The starting design is a nanobody modeled against immunity protein 30 of a polymorphic toxin system from Bacillaceae.

Target: MKKTNLAKLISNGDFEEARVIKHEMDMDEFANEIMVIAFEEKDISVYTFIYYLLSSEEDSRLHRIACNLMCHVFKDYKGAYKSGLFHTRRAIELSPNYLAYREMLLFFGSIPNKLISNQELKEVCAFILSKDPNNEAVKAFQSFKSHKV

Starting nanobody: QVQLVETGGGLVQAGGSLRLSCAASGRISSRHSVAWFRQAPGTEREFVALILSDGSTYYADSVKGRFVISRDNDKNMAYLQMNSLKSEDTAIYYCGATFFEHIIFLLDSWDIIYWGQGTQVTVSS

Predicted complex (target, then binder):
Amino acid sequence: MKKTNLAKLISNGDFEEARVIKHEMDMDEFANEIMVIAFEEKDISVYTFIYYLLSSEEDSRLHRIACNLMCHVFKDYKGAYKSGLFHTRRAIELSPNYLAYREMLLFFGSIPNKLISNQELKEVCAFILSKDPNNEAVKAFQSFKSHKV
Amino acid sequence: QVQLVETGGGLVQAGGSLRLSCAASGRISSRHSVAWFRQAPGTEREFVALILSDGSTYYADSVKGRFVISRDNDKNMAYLQMNSLKSEDTAIYYCGATFFEHIIFLLDSWDIIYWGQGTQVTVSS
Repeated sequence: MKKTNLAKLISNGDFEEARVIKHEMDMDEFANEIMVIAFEEKDISVYTFIYYLLSSEEDSRLHRIACNLMCHVFKDYKGAYKSGLFHTRRAIELSPNYLAYREMLLFFGSIPNKLISNQELKEVCAFILSKDPNNEAVKAFQSFKSHKV
Repeated sequence: QVQLVETGGGLVQAGGSLRLSCAASGRISSRHSVAWFRQAPGTEREFVALILSDGSTYYADSVKGRFVISRDNDKNMAYLQMNSLKSEDTAIYYCGATFFEHIIFLLDSWDIIYWGQGTQVTVSS
């Protein structure tokens, strides 16, 4: 019931009613529901709804959702990866010690037209490894670099 | 909706083997990436193994060479063969699925869209 109502409200632009439904959910449930709706409907209004929420109450987890939308659902839009990078950097600013957001930065250094300098990537990897010496995202990123041949 | 059900957990002696199965119901397709995570008491879920939609596999260093992930798309099944089990492998094992196809986004449990309920694996020494 909530899943069907939320998707219809978003597609109709009824964002305030959709916000009310969001506040009845915990953030993990909300994030999951949004990603399901986005992948099934492919409606850009989902991203607009997330930005509507951000404009009234900024939250690093909403920035993570926005990044995932741009980088996976709407990745074919011009500027989608740059938009995702913006959201990743804002998530880091809001939650600077949460390693998952720094791991997300590595994605933007692994795409063909990378958006992050080699110097920043080196610093990000060093920071992550200082907190988590066996970090799997750093290992995966380093594997991409070794397969560039 | 997609629902995932894990089976095959249990009690096993160190050095032994178990095979976990993940049955999907609903509209899961060959386009989903499937991952196994595990969680010991008092810890966060940690990545174990992943199989992408193209069949590529990745493993955490702690299980590499001992665990094998596979899938059977015709049966909507994924499997985790666990060999040479150690007491450190004791955890609840979760099967997860997502549309994400880039490994950096598949190593964090937060990026998994569908989850099973988990199955307990206990390795006694």

With each chain numbered sequentially, the binder's CDR3 lies across the target's helices. Binder F99, F100 and I113 gather around target F39, while binder H102, I104 and F105 meet target F107. Binder D108 and D111 form salt bridges with target R64, and binder W110 hydrogen-bonds to target D28. All structures here are models, so every effect on binding is a prediction, not a measurement. Each trial mutates the binder's best version so far, called the baseline.

## Trial 1: position 102

The mutation is H to F at position 102, where histidine packs against target F107 and hydrogen-bonds to target S110. Predicted binding is reduced, and the baseline stays. No reliable pose emerges, so the new contacts are unknown, though phenylalanine cannot supply that hydrogen bond.

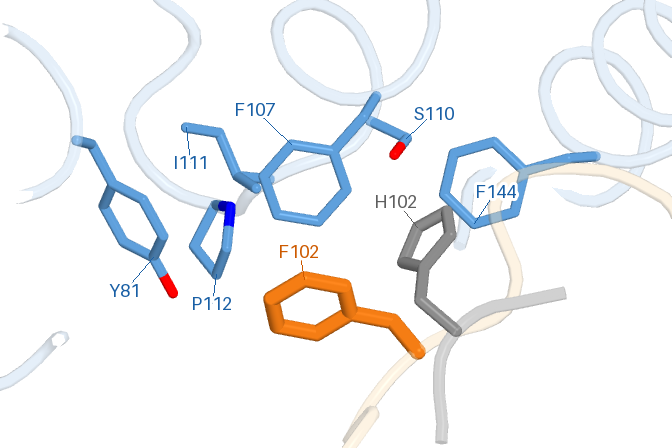
H to F at position 102 near target F107 and S110, with the old side chain gray, the new one orange and target residues blue. These views use one predicted model apiece and draw its polar contacts as dashes; some don't hold up in repeat predictions, and the text doesn't count them.

## Trial 2: position 100

F to T at position 100 removes a ring touching target M35, F39, N68 and H72. Predicted binding is essentially unchanged, and the mutation is not kept. Threonine touches only H72 but hydrogen-bonds to it, perhaps offsetting the lost packing.

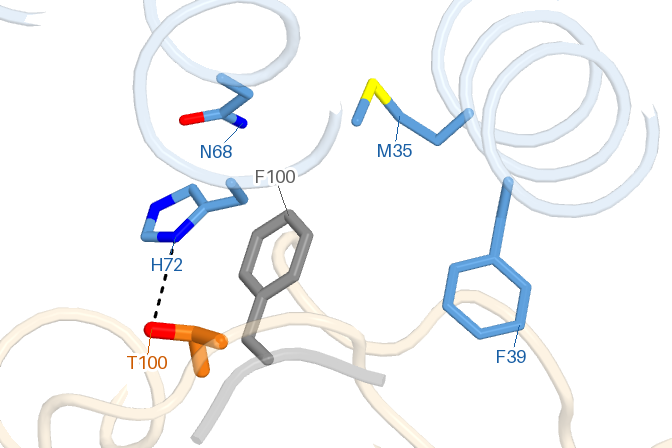
F to T at position 100, with target M35, F39, N68 and H72.

## Trial 3: positions 106 and 113

L to V at position 106 alters a residue without steady target contact. I to L at position 113 alters one that packs against target M35 and F39 and bonds through its backbone to target N32. The calculation favors the pair, which enters the baseline. The contacts stay the same and do not explain the gain.

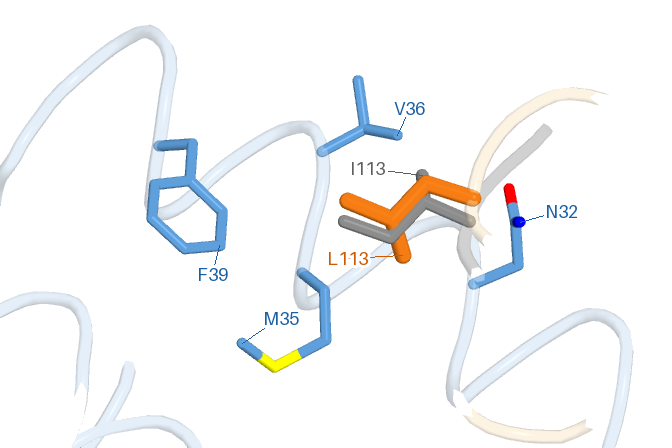
I to L at position 113, with target N32, M35, V36 and F39.

## Trial 4: position 99

F to R at position 99 replaces a ring resting on target F39. The mutation is predicted to stabilize the complex greatly and is carried forward. Arginine still packs against F39, despite the like charge of target K42 nearby, and binder I104 gains contact with target A137. The loop may settle differently, but the contacts offer no clear cause.

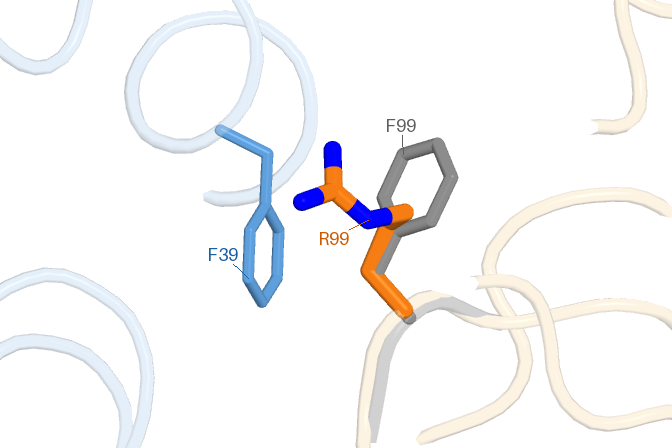
F to R at position 99, beside target F39.

## Trial 5: positions 102 and 107

H to S at position 102 accompanies L to V at position 107. The histidine engages target F107 and S110, and the leucine covers target E136 and A137. The predicted effect is negative, so neither is kept. Serine loses the S110 bond and valine loses A137. Together with trial 1, this suggests that the hydrogen bond matters.

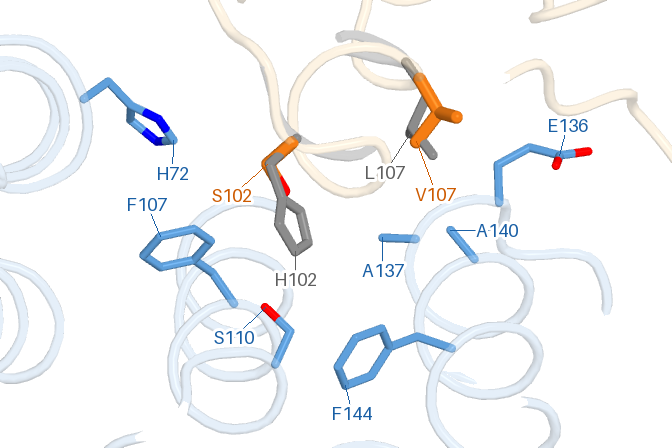
H to S at position 102 and L to V at position 107, with target F107, S110, E136 and A137.

## Trial 6: positions 107 and 108

L to N at position 107 removes the leucine on target E136 and A137, while D to T at position 108 removes a salt-bridge partner of target R64. Predicted binding is sharply reduced, and the baseline stands. Asparagine only grazes the surface, threonine hydrogen-bonds to R64, and binder Y58 loses its bond to target E136. Giving up the charge pair is a plausible cost, though not an isolated one.

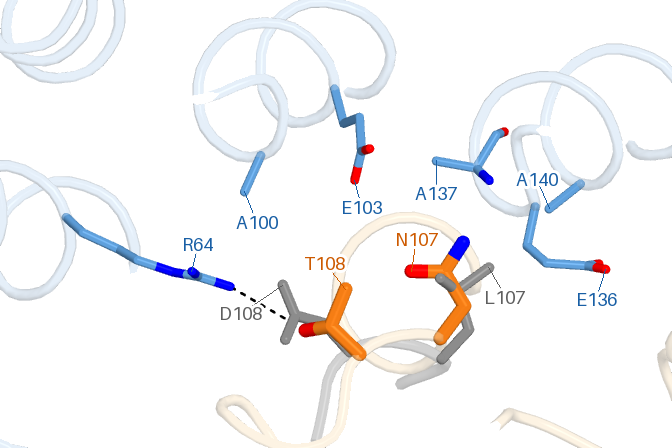
L to N at position 107 and D to T at position 108, with target R64, E136 and A137.

## Trial 7: positions 33 and 105

S to T at position 33 changes a CDR1 residue without steady target contact. F to S at position 105 removes a ring lying on target H72 and F107. The calculation shows no real preference, and neither is retained. T33 stays off the target, while S105 hydrogen-bonds to H72, possibly compensating for the ring.

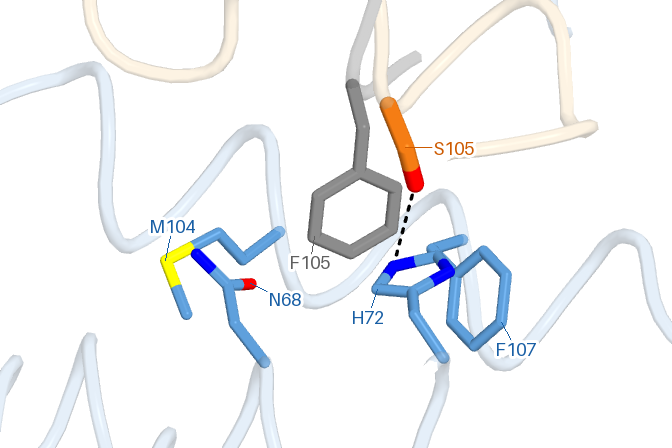
F to S at position 105, with target H72 and F107.

## Trial 8: positions 99, 104 and 113

The mutations are R to F at position 99, I to E at position 104 and L to R at position 113. The old residues at 99 and 113 touch target F39, and the isoleucine touches target A137. This is a far poorer predicted binder and is discarded. It has no trustworthy pose. Placing two charges against largely nonpolar surfaces probably compounds the reversal of trial 4.

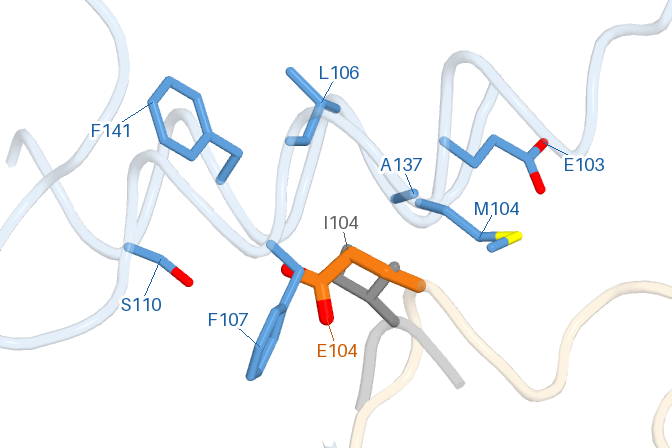
I to E at position 104, with target E103, L106, F107, A137 and F141.

## Trial 9: positions 105, 107 and 111

F to S at position 105 and L to V at position 107 return, joined by D to N at position 111. The ring contacts target H72 and F107, the leucine target E136 and A137, and the aspartate target R64 and N68. Predicted binding is improved, and all three enter the baseline.

S105 bonds to H72, V107 retains E136, and N111 keeps the N68 hydrogen bond without the salt bridge. Binder I104 moves from target A137 onto A140 and F141. A neutral amide may be easier to bury than aspartate, but no mutation can be credited alone.

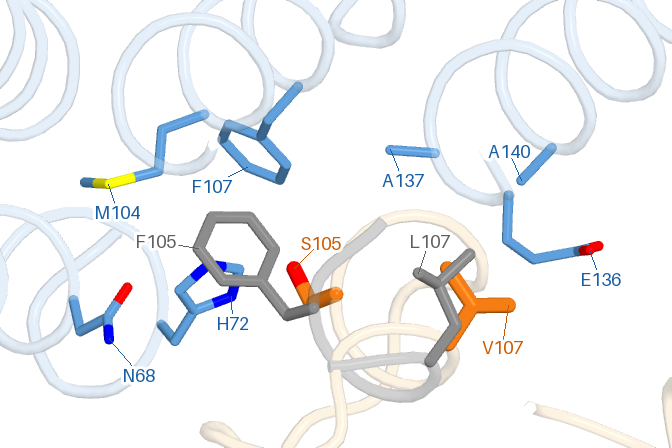
F to S at position 105 and L to V at position 107, with target H72, F107 and E136.

## Trial 10: positions 58 and 100

Y to S at position 58 removes a CDR2 tyrosine that packs on target A140 and hydrogen-bonds to its backbone and to target E136. F to N at position 100 removes the ring spanning target M35, F39, N68 and H72. The pair is strongly disfavored by the calculation and dropped. S58 has no steady contact, N100 touches only H72, and the pose shifts. Losing packing at two separate sites may be too much.

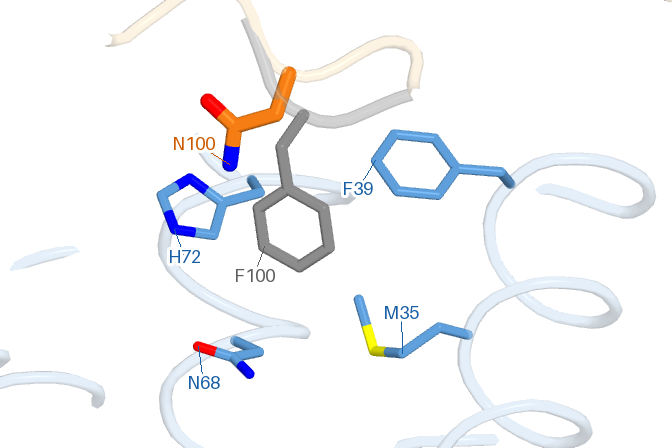
F to N at position 100, with target M35, F39, N68 and H72.

## Trial 11: positions 58, 103 and 107

This trial combines Y to L at position 58, I to L at position 103 and V to L at position 107. The tyrosine binds target E136 and A140, the isoleucine brushes A140, and the valine touches E136. Predicted binding hardly moves, and the baseline remains. L58 keeps the A140 packing without hydrogen bonds, L103 grazes target F144, and L107 regains target A137. The tyrosine's bonds appear dispensable here.

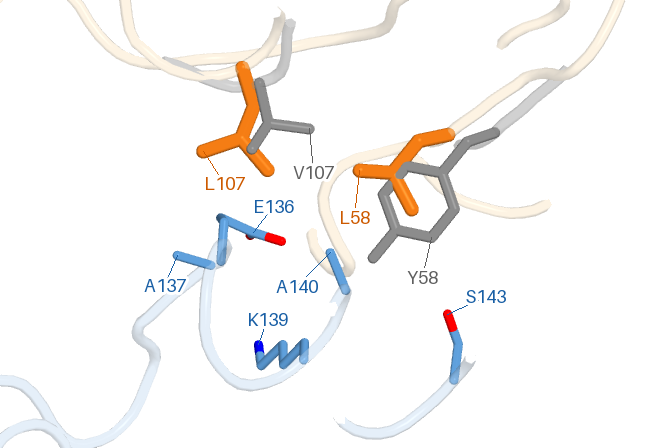
Y to L at position 58 and V to L at position 107, with target E136, A137 and A140.

## Trial 12: positions 100 and 102

F to I at position 100 replaces the ring on target M35, F39, N68 and H72. H to V at position 102 replaces the partner of target F107, S110 and F144. The pair is predicted to destabilize the complex severely and is rejected. The pose shifts, with I100 touching only H72 and V102 touching H72 and F107. Since threonine was tolerated at 100, suspicion falls on the lost histidine.

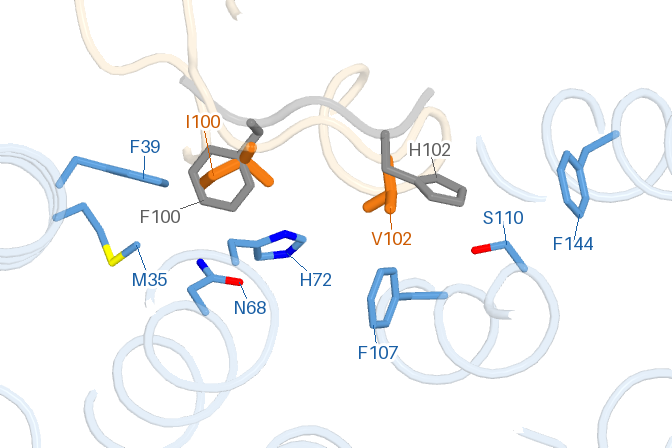
F to I at position 100 and H to V at position 102, with target H72, F107 and S110.

## Trial 13: position 100

F to M at position 100 again replaces the ring contacting target M35, F39, N68 and H72. The predicted effect is neutral, so phenylalanine stays. Methionine reaches only N68 and H72, suggesting that the other two contacts add little.

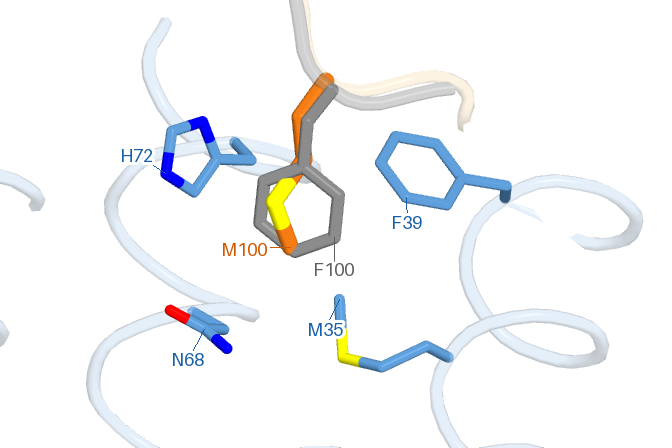
F to M at position 100, with target M35, F39, N68 and H72.

## Trial 14: positions 58 and 107

Y to H at position 58 and V to T at position 107 alter two residues touching target E136, the tyrosine also binding target A140. Predicted binding is about the same, and neither is adopted. H58 still packs on A140, while T107 makes only glancing contacts. Close packing at 107 therefore seems optional.

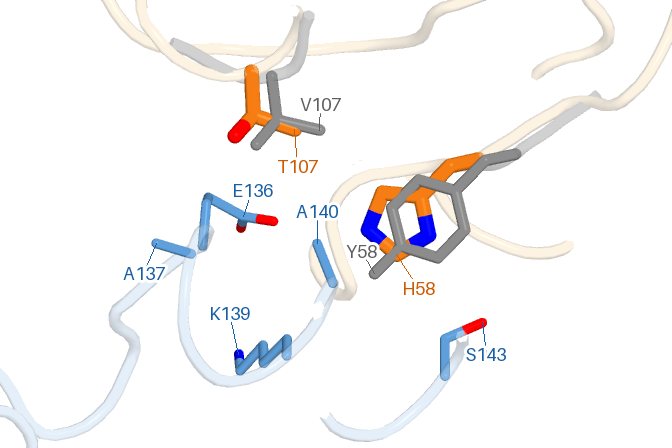
Y to H at position 58 and V to T at position 107, with target E136 and A140.

## Trial 15: positions 99 and 107

R to P at position 99 changes the residue on target F39, and V to I at position 107 the one on target E136. The variant is an equivalent predicted binder and is set aside. Both contacts persist. Proline's tolerance suggests that the gain in trial 4 owes more to removing phenylalanine than to adding charge.

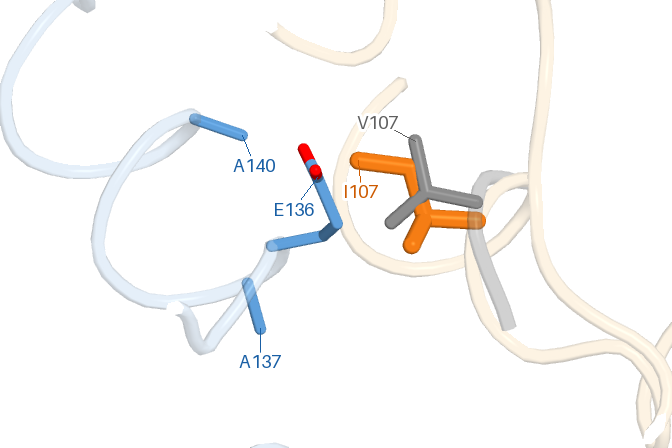
V to I at position 107, with target E136, A137 and A140.

## Trial 16: positions 99, 104 and 113

R to F at position 99 comes with I to M at position 104 and L to Y at position 113. The arginine touches target F39, the isoleucine target A140 and F141, and the leucine target N32, V36 and F39. The calculation disfavors the set, leaving the baseline intact. All three new residues touch more of the target, but Y113 lacks the backbone bond to N32. That loss or the restored phenylalanine may outweigh the extra packing.

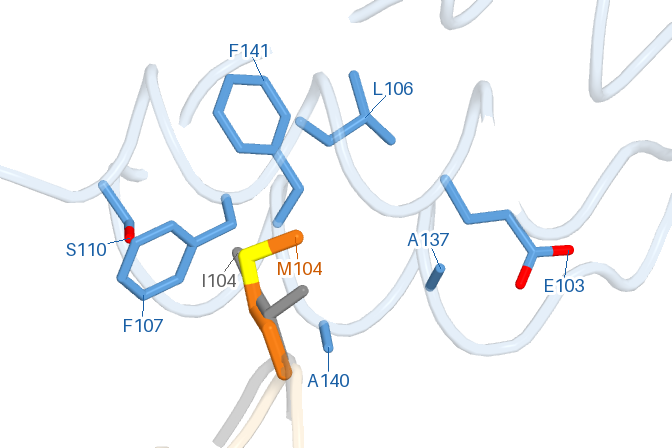
I to M at position 104, with target L106, F107, A140 and F141.

## Trial 17: positions 99 and 114

R to K at position 99 swaps the residue on target F39, and Y to H at position 114 swaps one skimming target V36. Predicted binding is effectively unchanged, and neither is kept. Both contacts survive, consistent with tolerance at these positions.

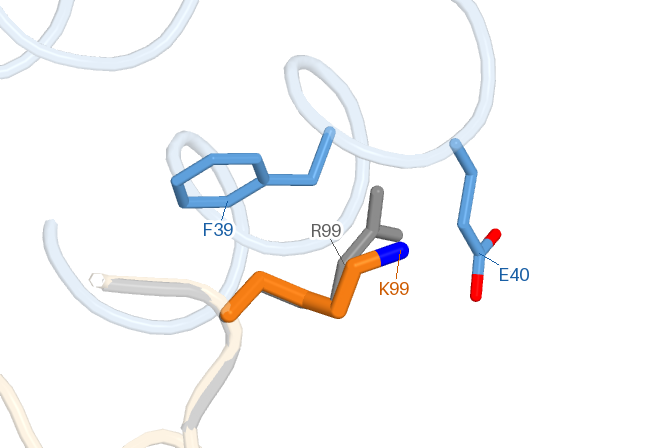
R to K at position 99, with target F39 and E40.

## What the target wants

The best design comes from trial 9 and carries R99, S105, V106, V107, N111 and L113. It is a far better predicted binder than the start, with a confidently modeled interface.

Final nanobody: QVQLVETGGGLVQAGGSLRLSCAASGRISSRHSVAWFRQAPGTEREFVALILSDGSTYYADSVKGRFVISRDNDKNMAYLQMNSLKSEDTAIYYCGATRFEHIISVVDSWNILYWGQGTQVTVSS

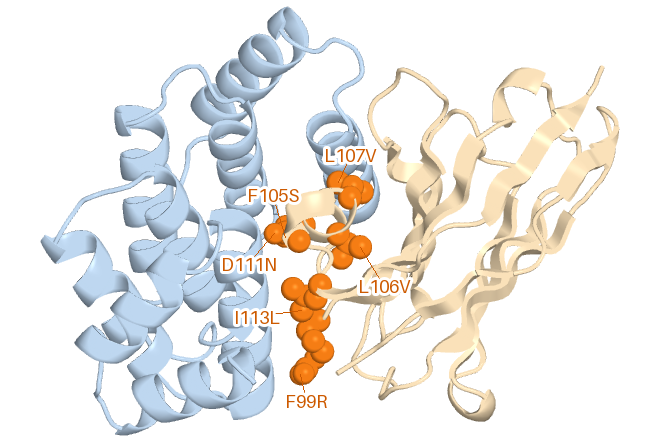
The final complex, with the target pale blue, the binder pale orange and side chains differing from the start as orange spheres.

The predictions favor a CDR3 that combines polar anchors with moderate nonpolar packing. Histidine at 102 reaches target S110, aspartate at 108 pairs with target R64, and serine at 105 and asparagine at 111 bond to target H72 and N68. Isoleucine at 104 suits target A140 and F141, and leucine at 113 covers target V36 and F39 while its backbone bonds to N32. Binder W110 holds target D28, though it was never varied.

Position 99 accepts arginine, lysine or proline against target F39. Position 58 accepts several side chains large enough to reach target A140, and positions 100 and 107 allow some variety. The calculations argue against phenylalanine at 99, replacing binder H102, and shrinking 58 and 100 together. On evidence from combined mutations only, they also discourage removing the charge at 108 or adding charges at 104 and 113.